# An antibody Fv against a UPF0102 protein, mutation by mutation

The starting design is an antibody Fv modelled against UPF0102 protein DCW33_04365 from Pseudomonadota. Its loops gather around a helical stretch of the target and reach a neighboring strand.

Target sequence, possibly one domain of the protein: MSQQQLVGQIGEWACVSYFVLVHHYHLIDKNYRCRAGEVDCIFSAQQTIIFTEVKTRTSGTYEHATASVDISKRKRILRTAEWFLQQYPFYGNRSTRFDVVVIMLNNLSIHWISDAFGDDTACHR

Starting Fv: VH: QVQLKESGPGLVAPSQSLSITCTVSGLDVSKIAMNWVRQPPGKGLEWLGMITSQDFEIYNSTLKSRLSISKDNSKSQIFLKMNSLQTIDDARYYCVRFAVGANSPAYWGQGTLVTVSA VL: QAVVTQESALTTSPGETVTLTCRSSTGIVANIHEVNWVQEKPDHLFTGLIGATNNRIPGVPARFSGSLIGDKAALTITGAQTEDEAIYFCALSAPRNIVFGGGTKLTVL

The two are predicted to dock like this:
């Protein structure tokens, strides 16, 4: 396992711990993959399914641009979410949300952007 | 007061088609997913498929070629159509709203018995 | 296609704790399967008990709880009562399918 892979895994587990222990979300799956793409973490909160992109940093300071996700990646996450909902019938009538979490390992901080993209990026579908 | 009530033909000849109607009261069918489930006599439960609030349909992969689910929001009705019935399709047929998360209620109809006989 | 296996029958007594299990032939039962538990009583009366693995459906008595234990989903009845005598089904969300277990007949003597 590369050092970069280990850093990413630490960030993802930090995100899971934060959402589960602090916000009482339920982890549905971690590192979900299908032919449409992949999503780092999937949670449920009440009737909402939350697809989460986790970014992990080991240096620097947090700025708003750190949480940005490029258009190509957003489309892959949206397609992966659509595939997930079509594959698992119990999720078929749930609302969805797309979050970004930035984990700064250098200062042990968590920056959560709720509803970071979704309806705005999907309104042209 | 939520009620799910199935209405079907009772008897169906082999190779014919089945149509069952689920009439829903107390819920807005345009905003929920509805499922069809059957129970053969003396046996367990089998999920047939669902229709979502956005009219996407998902079917049991082993039965999908014979099934069609639709709805009429203005009549609060969900429909099941099944083709090419055989005696293995003898069952009580239910419309069901499964719980879909925290604080979500679940509802089952009383079911309608369908018998396939020559 | 997945096969979901439950105990065919269990016997308990009033006041006792009993645990019913739900196993999948394809592997570990996990949160992604969003296990549901359903009770069947005579005649053909179905009541949902648990959704999303561990969420008690509104109106269901607090003695019913859902969990994941090892590779299986579990329904636990803490302080069983005579009216709990019934058949219990689990259901798993799987790719393009909902798979029911065969059901557990619970007898309360």
């Amino acid at each position: 396992m590369s050092q970069q892979q280990l850093v990413g895994q630490i960030g993802e587990w930090a995100c899971v711990s934060y959402f589960v222990l602090v916000h009482h979300y339920h982890l549905i799956d971690k590192n979900y993959r299908c032919r449409a793409g992949e999503v780092d973490c999937i949670f449920s909160a009440q009737q909402t399914i939350i697809f989460t992109e986790v970014k992990t940093r080991t240096s620097g300071t947090y700025e708003h641009a750190t949480a940005s996700v490029d258009i190509s990646k957003r489309k892959r996450i949206l397609r992966t979410a659509e595939w997930f909902l079509q594959q698992y019938p119990f999720y078929g009538n749930r609302s969805t949300r797309f979050d970004v979490v930035v984990i700064m390992l250098n200062n042990l901080s968590i920056h959560w952007i709720s509803d970071a993209f979704g309806d705005d990026t999907a309104c042209h579908r | 007061q939520v009620q799910l009530k199935e209405s079907g033909p009772g008897l169906v000849a082999p190779s014919q088609s089945l149509s069952i109607t689920c009439t829903v009261s107390g819920l807005d069918v345009s905003k929920i997913a509805m499922n069809w489930v059957r129970q053969p006599p003396g046996k367990g439960l089998e999920w047939l498929g669902m229709i979502t609030s956005q009219d996407f349909e998902i079917y049991n992969s082993t039965l999908k070629s014979r099934l069609s689910i639709s709805k009429d929001n203005s009549k609060s009705q969900i429909f099941l159509k099944m083709n090419s019935l055989q005696t293995i399709d003898d069952a009580r047929y239910y419309c069901v709203r499964f719980a879909v998360g925290a604080n979500s209620p679940a509802y089952w109809g009383q079911g309608t018995l369908v018998t396939v006989s020559a | 296609q997945a096969v979901v296996t439950q105990e065919s029958a269990l016997t308990t007594s009033p006041g006792e704790t009993v645990t019913l299990t739900c196993r999948s032939s394809t592997g570990i039962v996990a949160n992604i399967h969003e296990v549901n538990w359903v009770q069947e009583k005579p005649d053909h009366l179905f009541t949902g008990l648990i959704g999303a693995t561990n969420n008690r459906i509104p109106g269901v008595p607090a003695r019913f709880s859902g969990s994941l234990i090892g590779d299986k989903a579990a329904l636990t009845i803490t302080g069983a009562q005579t009216e709990d005598e019934a058949i219990y089904f689990c259901a798993l969300s799987a790719p393009r399918n909902i798979v029911f277990g065969g059901g557990t007949k619970l007898t309360v003597l």

The prefixes H: and L: mark the binder's heavy and light chains, and unprefixed residues belong to the target. Numbering runs sequentially along each chain instead of following an antibody scheme.

At the center, target P89 rests against H:W47, H:M50, H:I58 and L:I98, while F90 is surrounded by H:F98, L:E34, L:N36, L:S93 and L:I98. On one flank, H:K31, H:A33 and H:S53 meet N93. On the other, L:N31 and L:I32 reach the strand around I28, and L:E34 forms a salt bridge with R94.

All structures here are predicted, and each mutation's effect is inferred from a computed assessment of the interface, with nothing measured. Each step modifies the running best, which changes only when a variant is favored.

## The CDR3 loops around P89 and F90

Step 1, L:N97P, is strongly disfavored by the calculation. The original asparagine in CDR-L3 only grazes P89, yet the proline variant cannot be placed on the target with confidence. Proline restricts the backbone and removes its amide hydrogen, so it may distort the loop that positions L:R96 and L:I98.

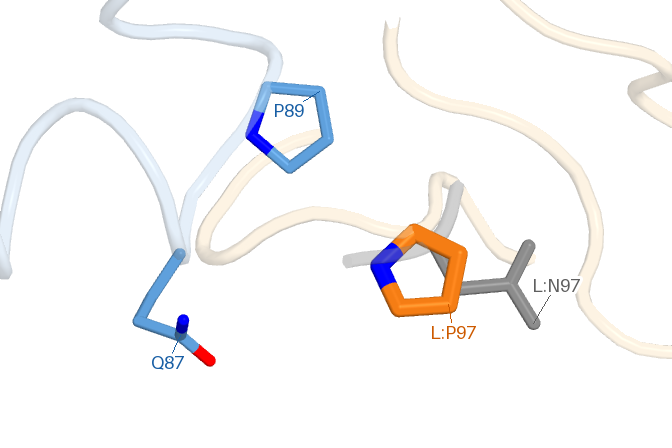
L:N97P overlaid on the earlier pose, with the old side chain in gray, the new one in orange, and target Q87 and P89 in blue. Dashes in these pictures mark polar contacts in a single prediction; a bond that most other predictions lack is treated as absent in the text.

Step 2 introduces H:V100M, which is expected to enhance affinity. Valine at this CDR-H3 position makes only glancing contact with Q47, F90 and R94. Methionine settles against N93, probably because its longer, flexible side chain reaches farther. The mutation is carried forward into the running best.

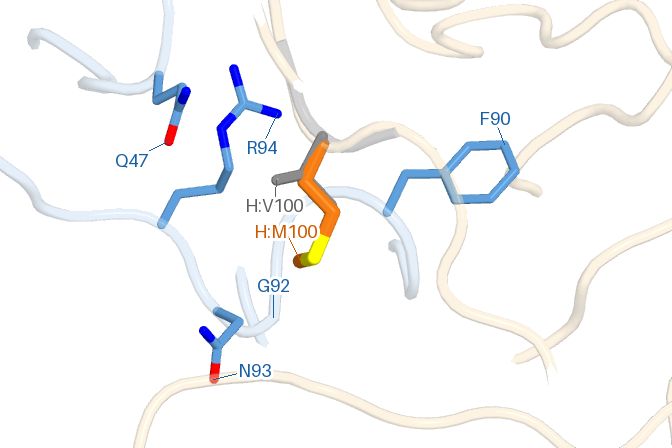
H:V100M beside target Q47, F90, G92, N93 and R94.

In step 3, the calculation strongly disfavors L:A91S. Either side chain just brushes F90, but the surroundings change. H:S104 gains a hydrogen bond to Q47, while packing is lost between H:M100 and N93, L:N31 and H26, and L:N36 and F90. A hydroxyl may be hard to accommodate beside the nonpolar ring of F90.

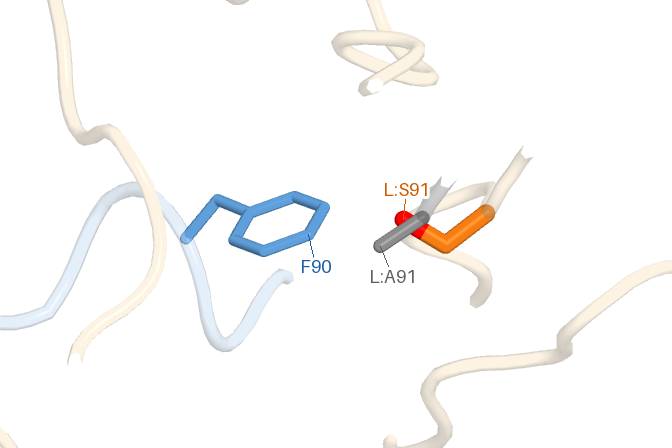
L:A91S next to target F90.

## CDR-L1 and the heavy-chain rim

L:N31L, in step 4, is expected to reduce affinity. In the running best, this asparagine lies against H26 and I28 and hydrogen-bonds to H26 and the backbone of L27. Leucine keeps only the bond from its own backbone to Y91. It is similar in size but has no polar amide, and apparently offers nothing to replace the lost strand contacts.

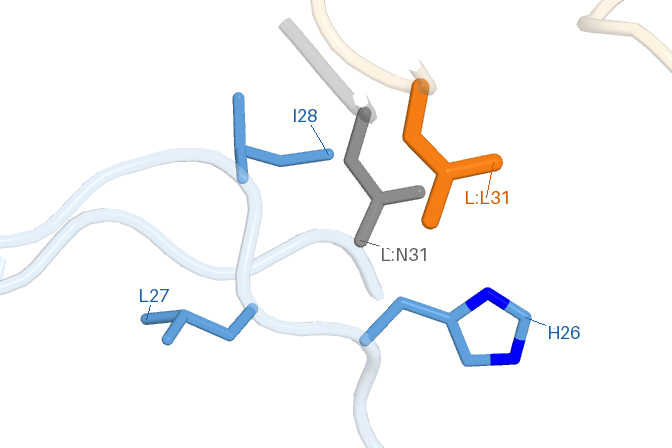
L:N31L alongside target H26, L27 and I28.

Step 5 combines H:S53G + H:N103Y + L:I32V and is strongly disfavored. Glycine removes the serine's side-chain hydrogen bond to N93, although the backbone bond survives, and H:M100 also loses its packing there. The new tyrosine leans on Q46, and valine retains the isoleucine's contacts with I28, F84, Y88 and Y91. A looser fit around N93 is a plausible cause, but the mutations cannot be judged separately here.

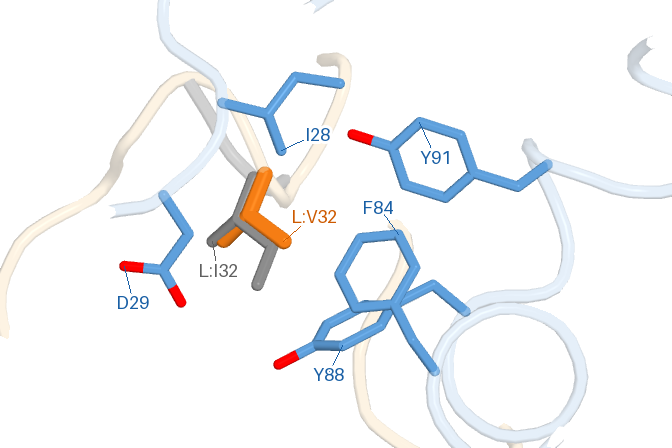
L:I32V among target I28, D29, F84, Y88 and Y91.

For step 6, H:N103R, the prediction is reduced affinity. The asparagine sits at the fringe of the interface near Q46 and Q47, and arginine merely skims Q46. Its added length and charge find no evident partner, though such faint contacts do not explain the loss.

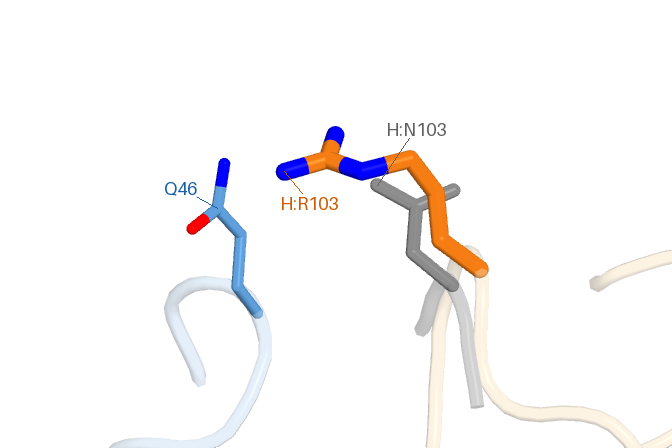
H:N103R near target Q46.

## Side chains facing P89, F90 and N93

Step 7 makes H:F98V, and the calculation strongly disfavors it. Both residues contact F90, so the partner is unchanged. The likely difference is the quality of the fit, since a small branched side chain cannot offer the broad surface that one aromatic ring presents to another.

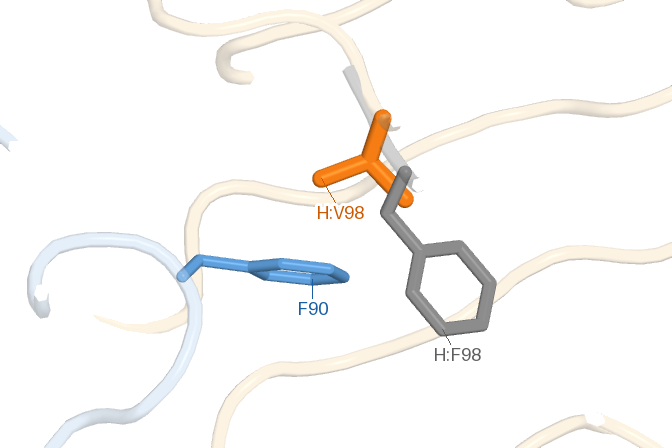
H:F98V facing target F90.

Step 8, L:I98L, is expected to reduce affinity. Isoleucine spans P89 and F90, whereas leucine reaches only F90. Farther away, L:N31 loses its packing against H26. The two side chains are isomers, which suggests that the position of the branch matters here as well as hydrophobicity.

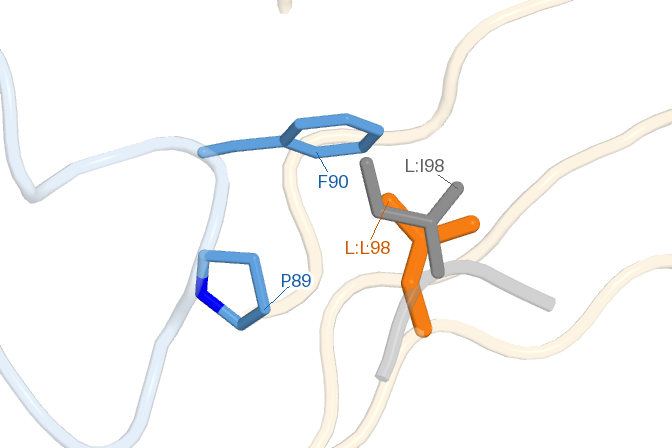
L:I98L with target P89 and F90.

The calculation disfavors H:A33L in step 9. Alanine in CDR-H1 fits against N93, while leucine makes only marginal contact with P89, G92 and N93. The packing of H:M100 against N93 disappears too. The larger side chain may crowd a spot where a methyl group allows a close approach.

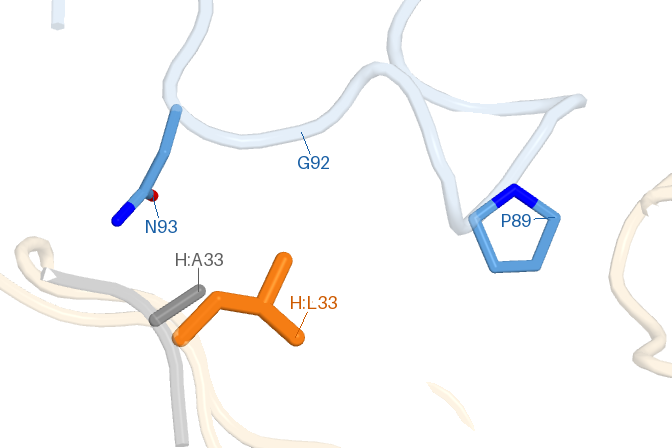
H:A33L near target P89, G92 and N93.

## The strand and the Q46 edge

Step 10, L:N31G + L:I32L + L:I98L, is strongly disfavored. The original residues link the binder to the strand from H26 to I28 and to F84, Y88, P89, F90 and Y91. The variant has no reliable placement, so its contacts cannot be read. L:I98L is already disfavored alone, and removing an amide while reshaping its hydrophobic neighbor in CDR-L1 may add to the cost.

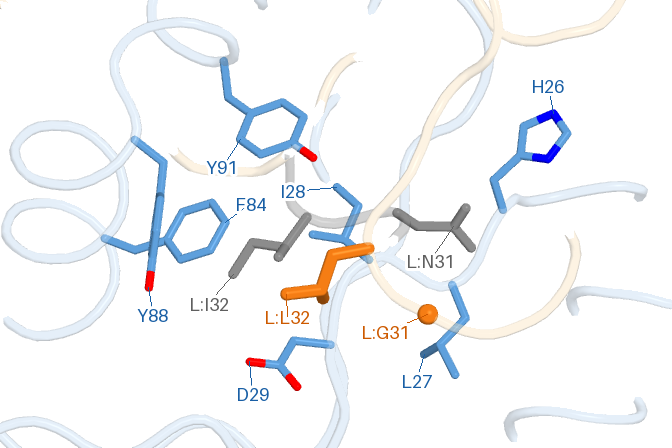
L:N31G and L:I32L with target H26, L27, I28, D29, F84, Y88 and Y91.

Step 11 takes H:N103Y on its own, and affinity is expected to fall. Tyrosine gives up the asparagine's light contact with Q46 and Q47 and finds no stable partner. As with arginine, the contacts say little about why. An effect on the shape of CDR-H3 is one possibility.

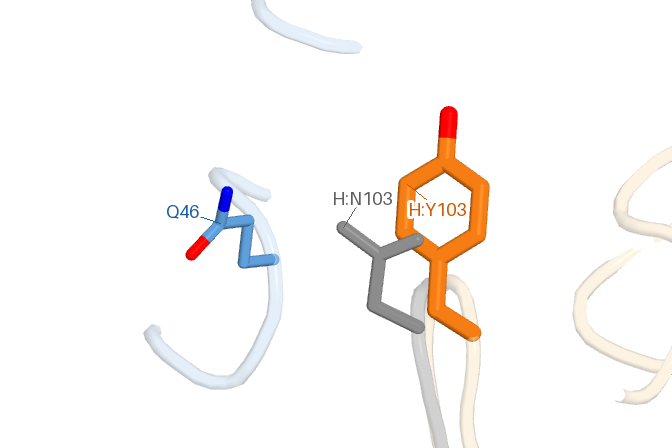
H:N103Y and target Q46.

## CDR-H2 and the flanks of the helical stretch

In step 12, H:I58Y is favored by the calculation. In the running best, this CDR-H2 isoleucine only grazes Q86. Tyrosine lies against Q86 and P89 and hydrogen-bonds to the backbone of L85. Its ring and hydroxyl seem well suited to a surface that has both nonpolar area and an accessible backbone group. H:I58Y joins H:V100M in the running best.

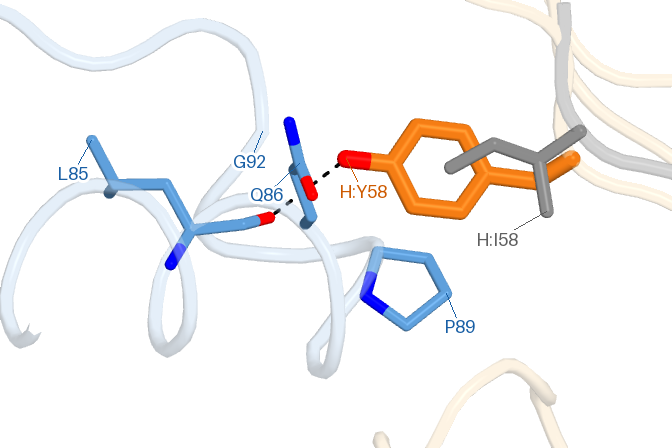
H:I58Y beside target L85, Q86, P89 and G92.

Step 13 brings H:I32Y + H:S53H + L:N31W, with a large predicted reduction in affinity. H:Y32 stays as peripheral to N93 as the isoleucine it replaces. Histidine preserves the serine's hydrogen bonds to N93 and adds packing, and H:K31 gains a backbone bond to the same residue.

Tryptophan, however, loses the asparagine's contacts with H26, L27 and I28, keeping only its backbone bond to Y91. L:I32 loses its backbone bond to I28 and its contact with target Y32, and H:M100 loses a backbone bond to Q47. The retreat from the strand may outweigh the gains at N93, but no single mutation can be blamed.

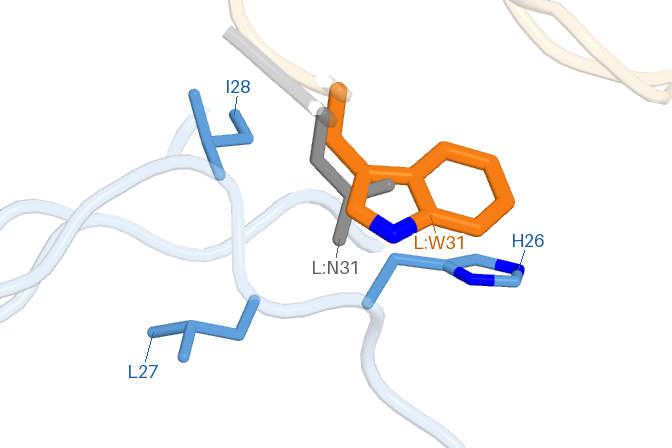
L:N31W near target H26, L27 and I28.

## The light-chain loops from Q87 to R94

Step 14, L:R96Q, leaves predicted affinity about the same. Glutamine maintains the backbone-to-backbone hydrogen bond with Q87 but loses the arginine's packing against it, and H:A102 slips away from Q46. The backbone therefore appears to matter more than the side chain here. The running best keeps its arginine.

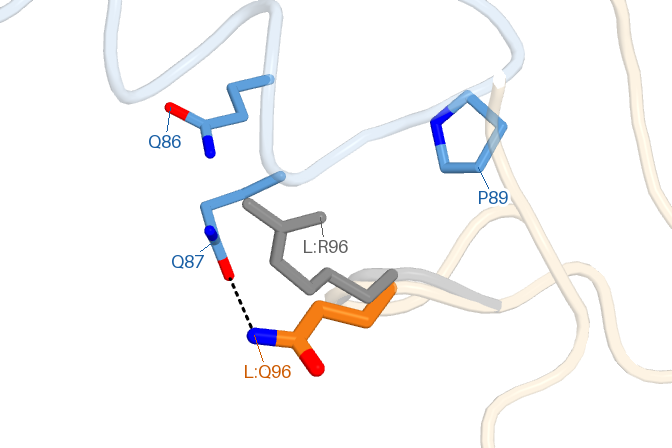
L:R96Q with target Q86, Q87 and P89.

H:F56N + H:N103T + L:E34F, in step 15, is disfavored by the calculation. Both heavy-chain positions lose their faint contacts, with Q86 and R125 for H:F56 and with Q46 and Q47 for H:N103. L:F34 still lies against F90 and Y91 but cannot form the glutamate's salt bridge to R94.

Elsewhere, the backbone bond of H:M100 moves from Q47 to R94, L:S93 replaces L:P95 against Y88, and H:A102 leaves Q46. The missing charge pair is a reasonable suspect, although substitutions at H:N103 have also been costly on their own.

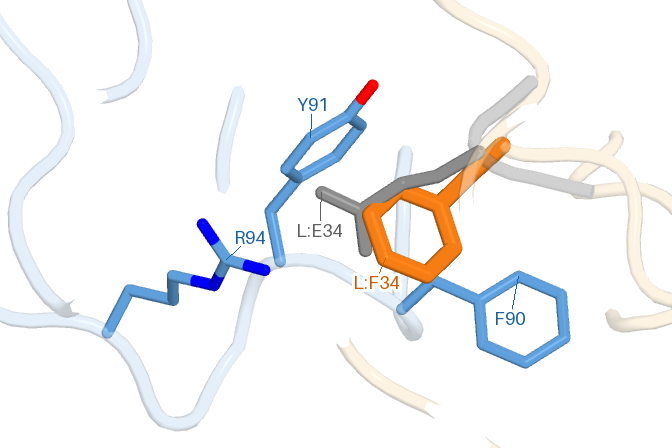
L:E34F facing target F90, Y91 and R94.

Step 16 combines H:M100V + L:N31W + L:P95G and is expected to enhance affinity. The restored valine rests against Q47 and R94, replacing methionine's backbone bond to Q47 and its contacts with F90 and N93. Tryptophan keeps contact with H26 and the backbone bond to Y91, but gives up L27 and I28. Glycine trades the proline's packing against Y88 for a backbone-to-backbone hydrogen bond with Q87.

CDR-L3 adjusts around it: L:S93 gains contact with Y88 and P89 while losing its hydrogen bond to the F90 backbone, and L:R96 gains a hydrogen bond to Q86. The L:I32 backbone bond to I28 and the H:A102 contact with Q46 are lost. Glycine's flexibility may let CDR-L3 fit the helix more closely, but the gain belongs to the combination. All three mutations are carried forward.

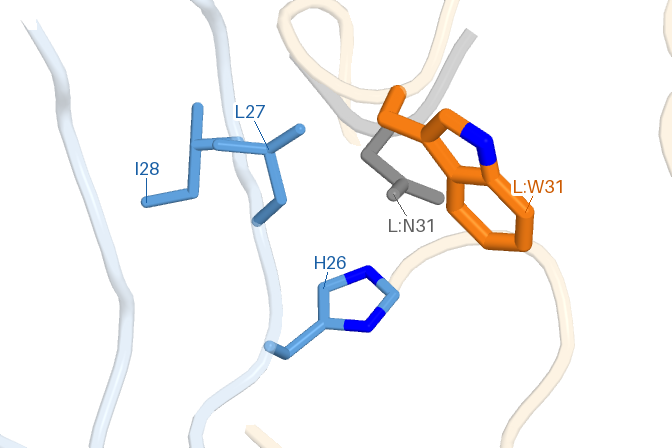
L:N31W alongside target H26, L27 and I28.

Step 17 applies L:I98L to this new background, where it is strongly disfavored. Leucine again keeps F90 and loses P89. This time the binder also shifts on the target, and N93 loses its packing with H:A33 and H:T52 as well as the backbone bond from H:S53. The beta-branched isoleucine may help set the position of the whole Fv.

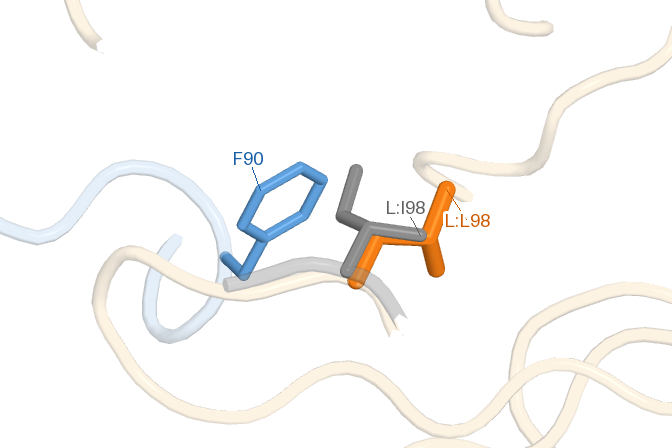
L:I98L near target F90, with the old binder overlaid on the new pose.

## The interface as a whole

The overall best design comes from step 16. It differs from the start by H:I58Y + L:N31W + L:P95G, since H:V100 has been restored. The calculation strongly favors it over the starting Fv and predicts its interface with confidence.

Final Fv: VH: QVQLKESGPGLVAPSQSLSITCTVSGLDVSKIAMNWVRQPPGKGLEWLGMITSQDFEYYNSTLKSRLSISKDNSKSQIFLKMNSLQTIDDARYYCVRFAVGANSPAYWGQGTLVTVSA VL: QAVVTQESALTTSPGETVTLTCRSSTGIVAWIHEVNWVQEKPDHLFTGLIGATNNRIPGVPARFSGSLIGDKAALTITGAQTEDEAIYFCALSAGRNIVFGGGTKLTVL

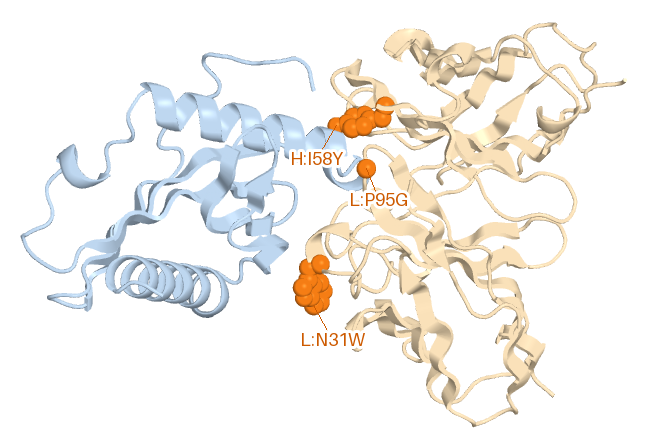
The final complex, with the target in pale blue, the binder in pale orange, and side chains that differ from the start as orange spheres.

The predictions favor a closely shaped, largely nonpolar seat for P89 and F90, with an aromatic ring at H:F98, isoleucine at L:I98 and a small nonpolar residue at L:A91. Beside that seat, H:Y58 supplies both packing and a hydrogen bond to the target backbone, and it is the only retained mutation shown to help on its own.

Around N93, the favored designs keep H:A33 small and a hydrogen-bonding side chain at H:S53. They also keep acidic L:E34 opposite R94 and hydrophobic L:I32 against I28, F84 and Y88, though the evidence for these last three positions comes only from combined mutations.

Other preferences depend on context. Asparagine is favored over leucine at L:31, while tryptophan appears in both a favored and a disfavored combination. Methionine helps at H:100 in the starting background, yet the best design pairs valine there with L:W31 and L:G95. At L:96, either arginine or glutamine supports the backbone bond to Q87.

The calculations argue against proline at L:97, serine at L:91, leucine at L:98 or H:33, valine at H:98, and arginine or tyrosine at H:103. Near P89 and F90, even adding a hydroxyl or moving a methyl branch is expected to reduce affinity.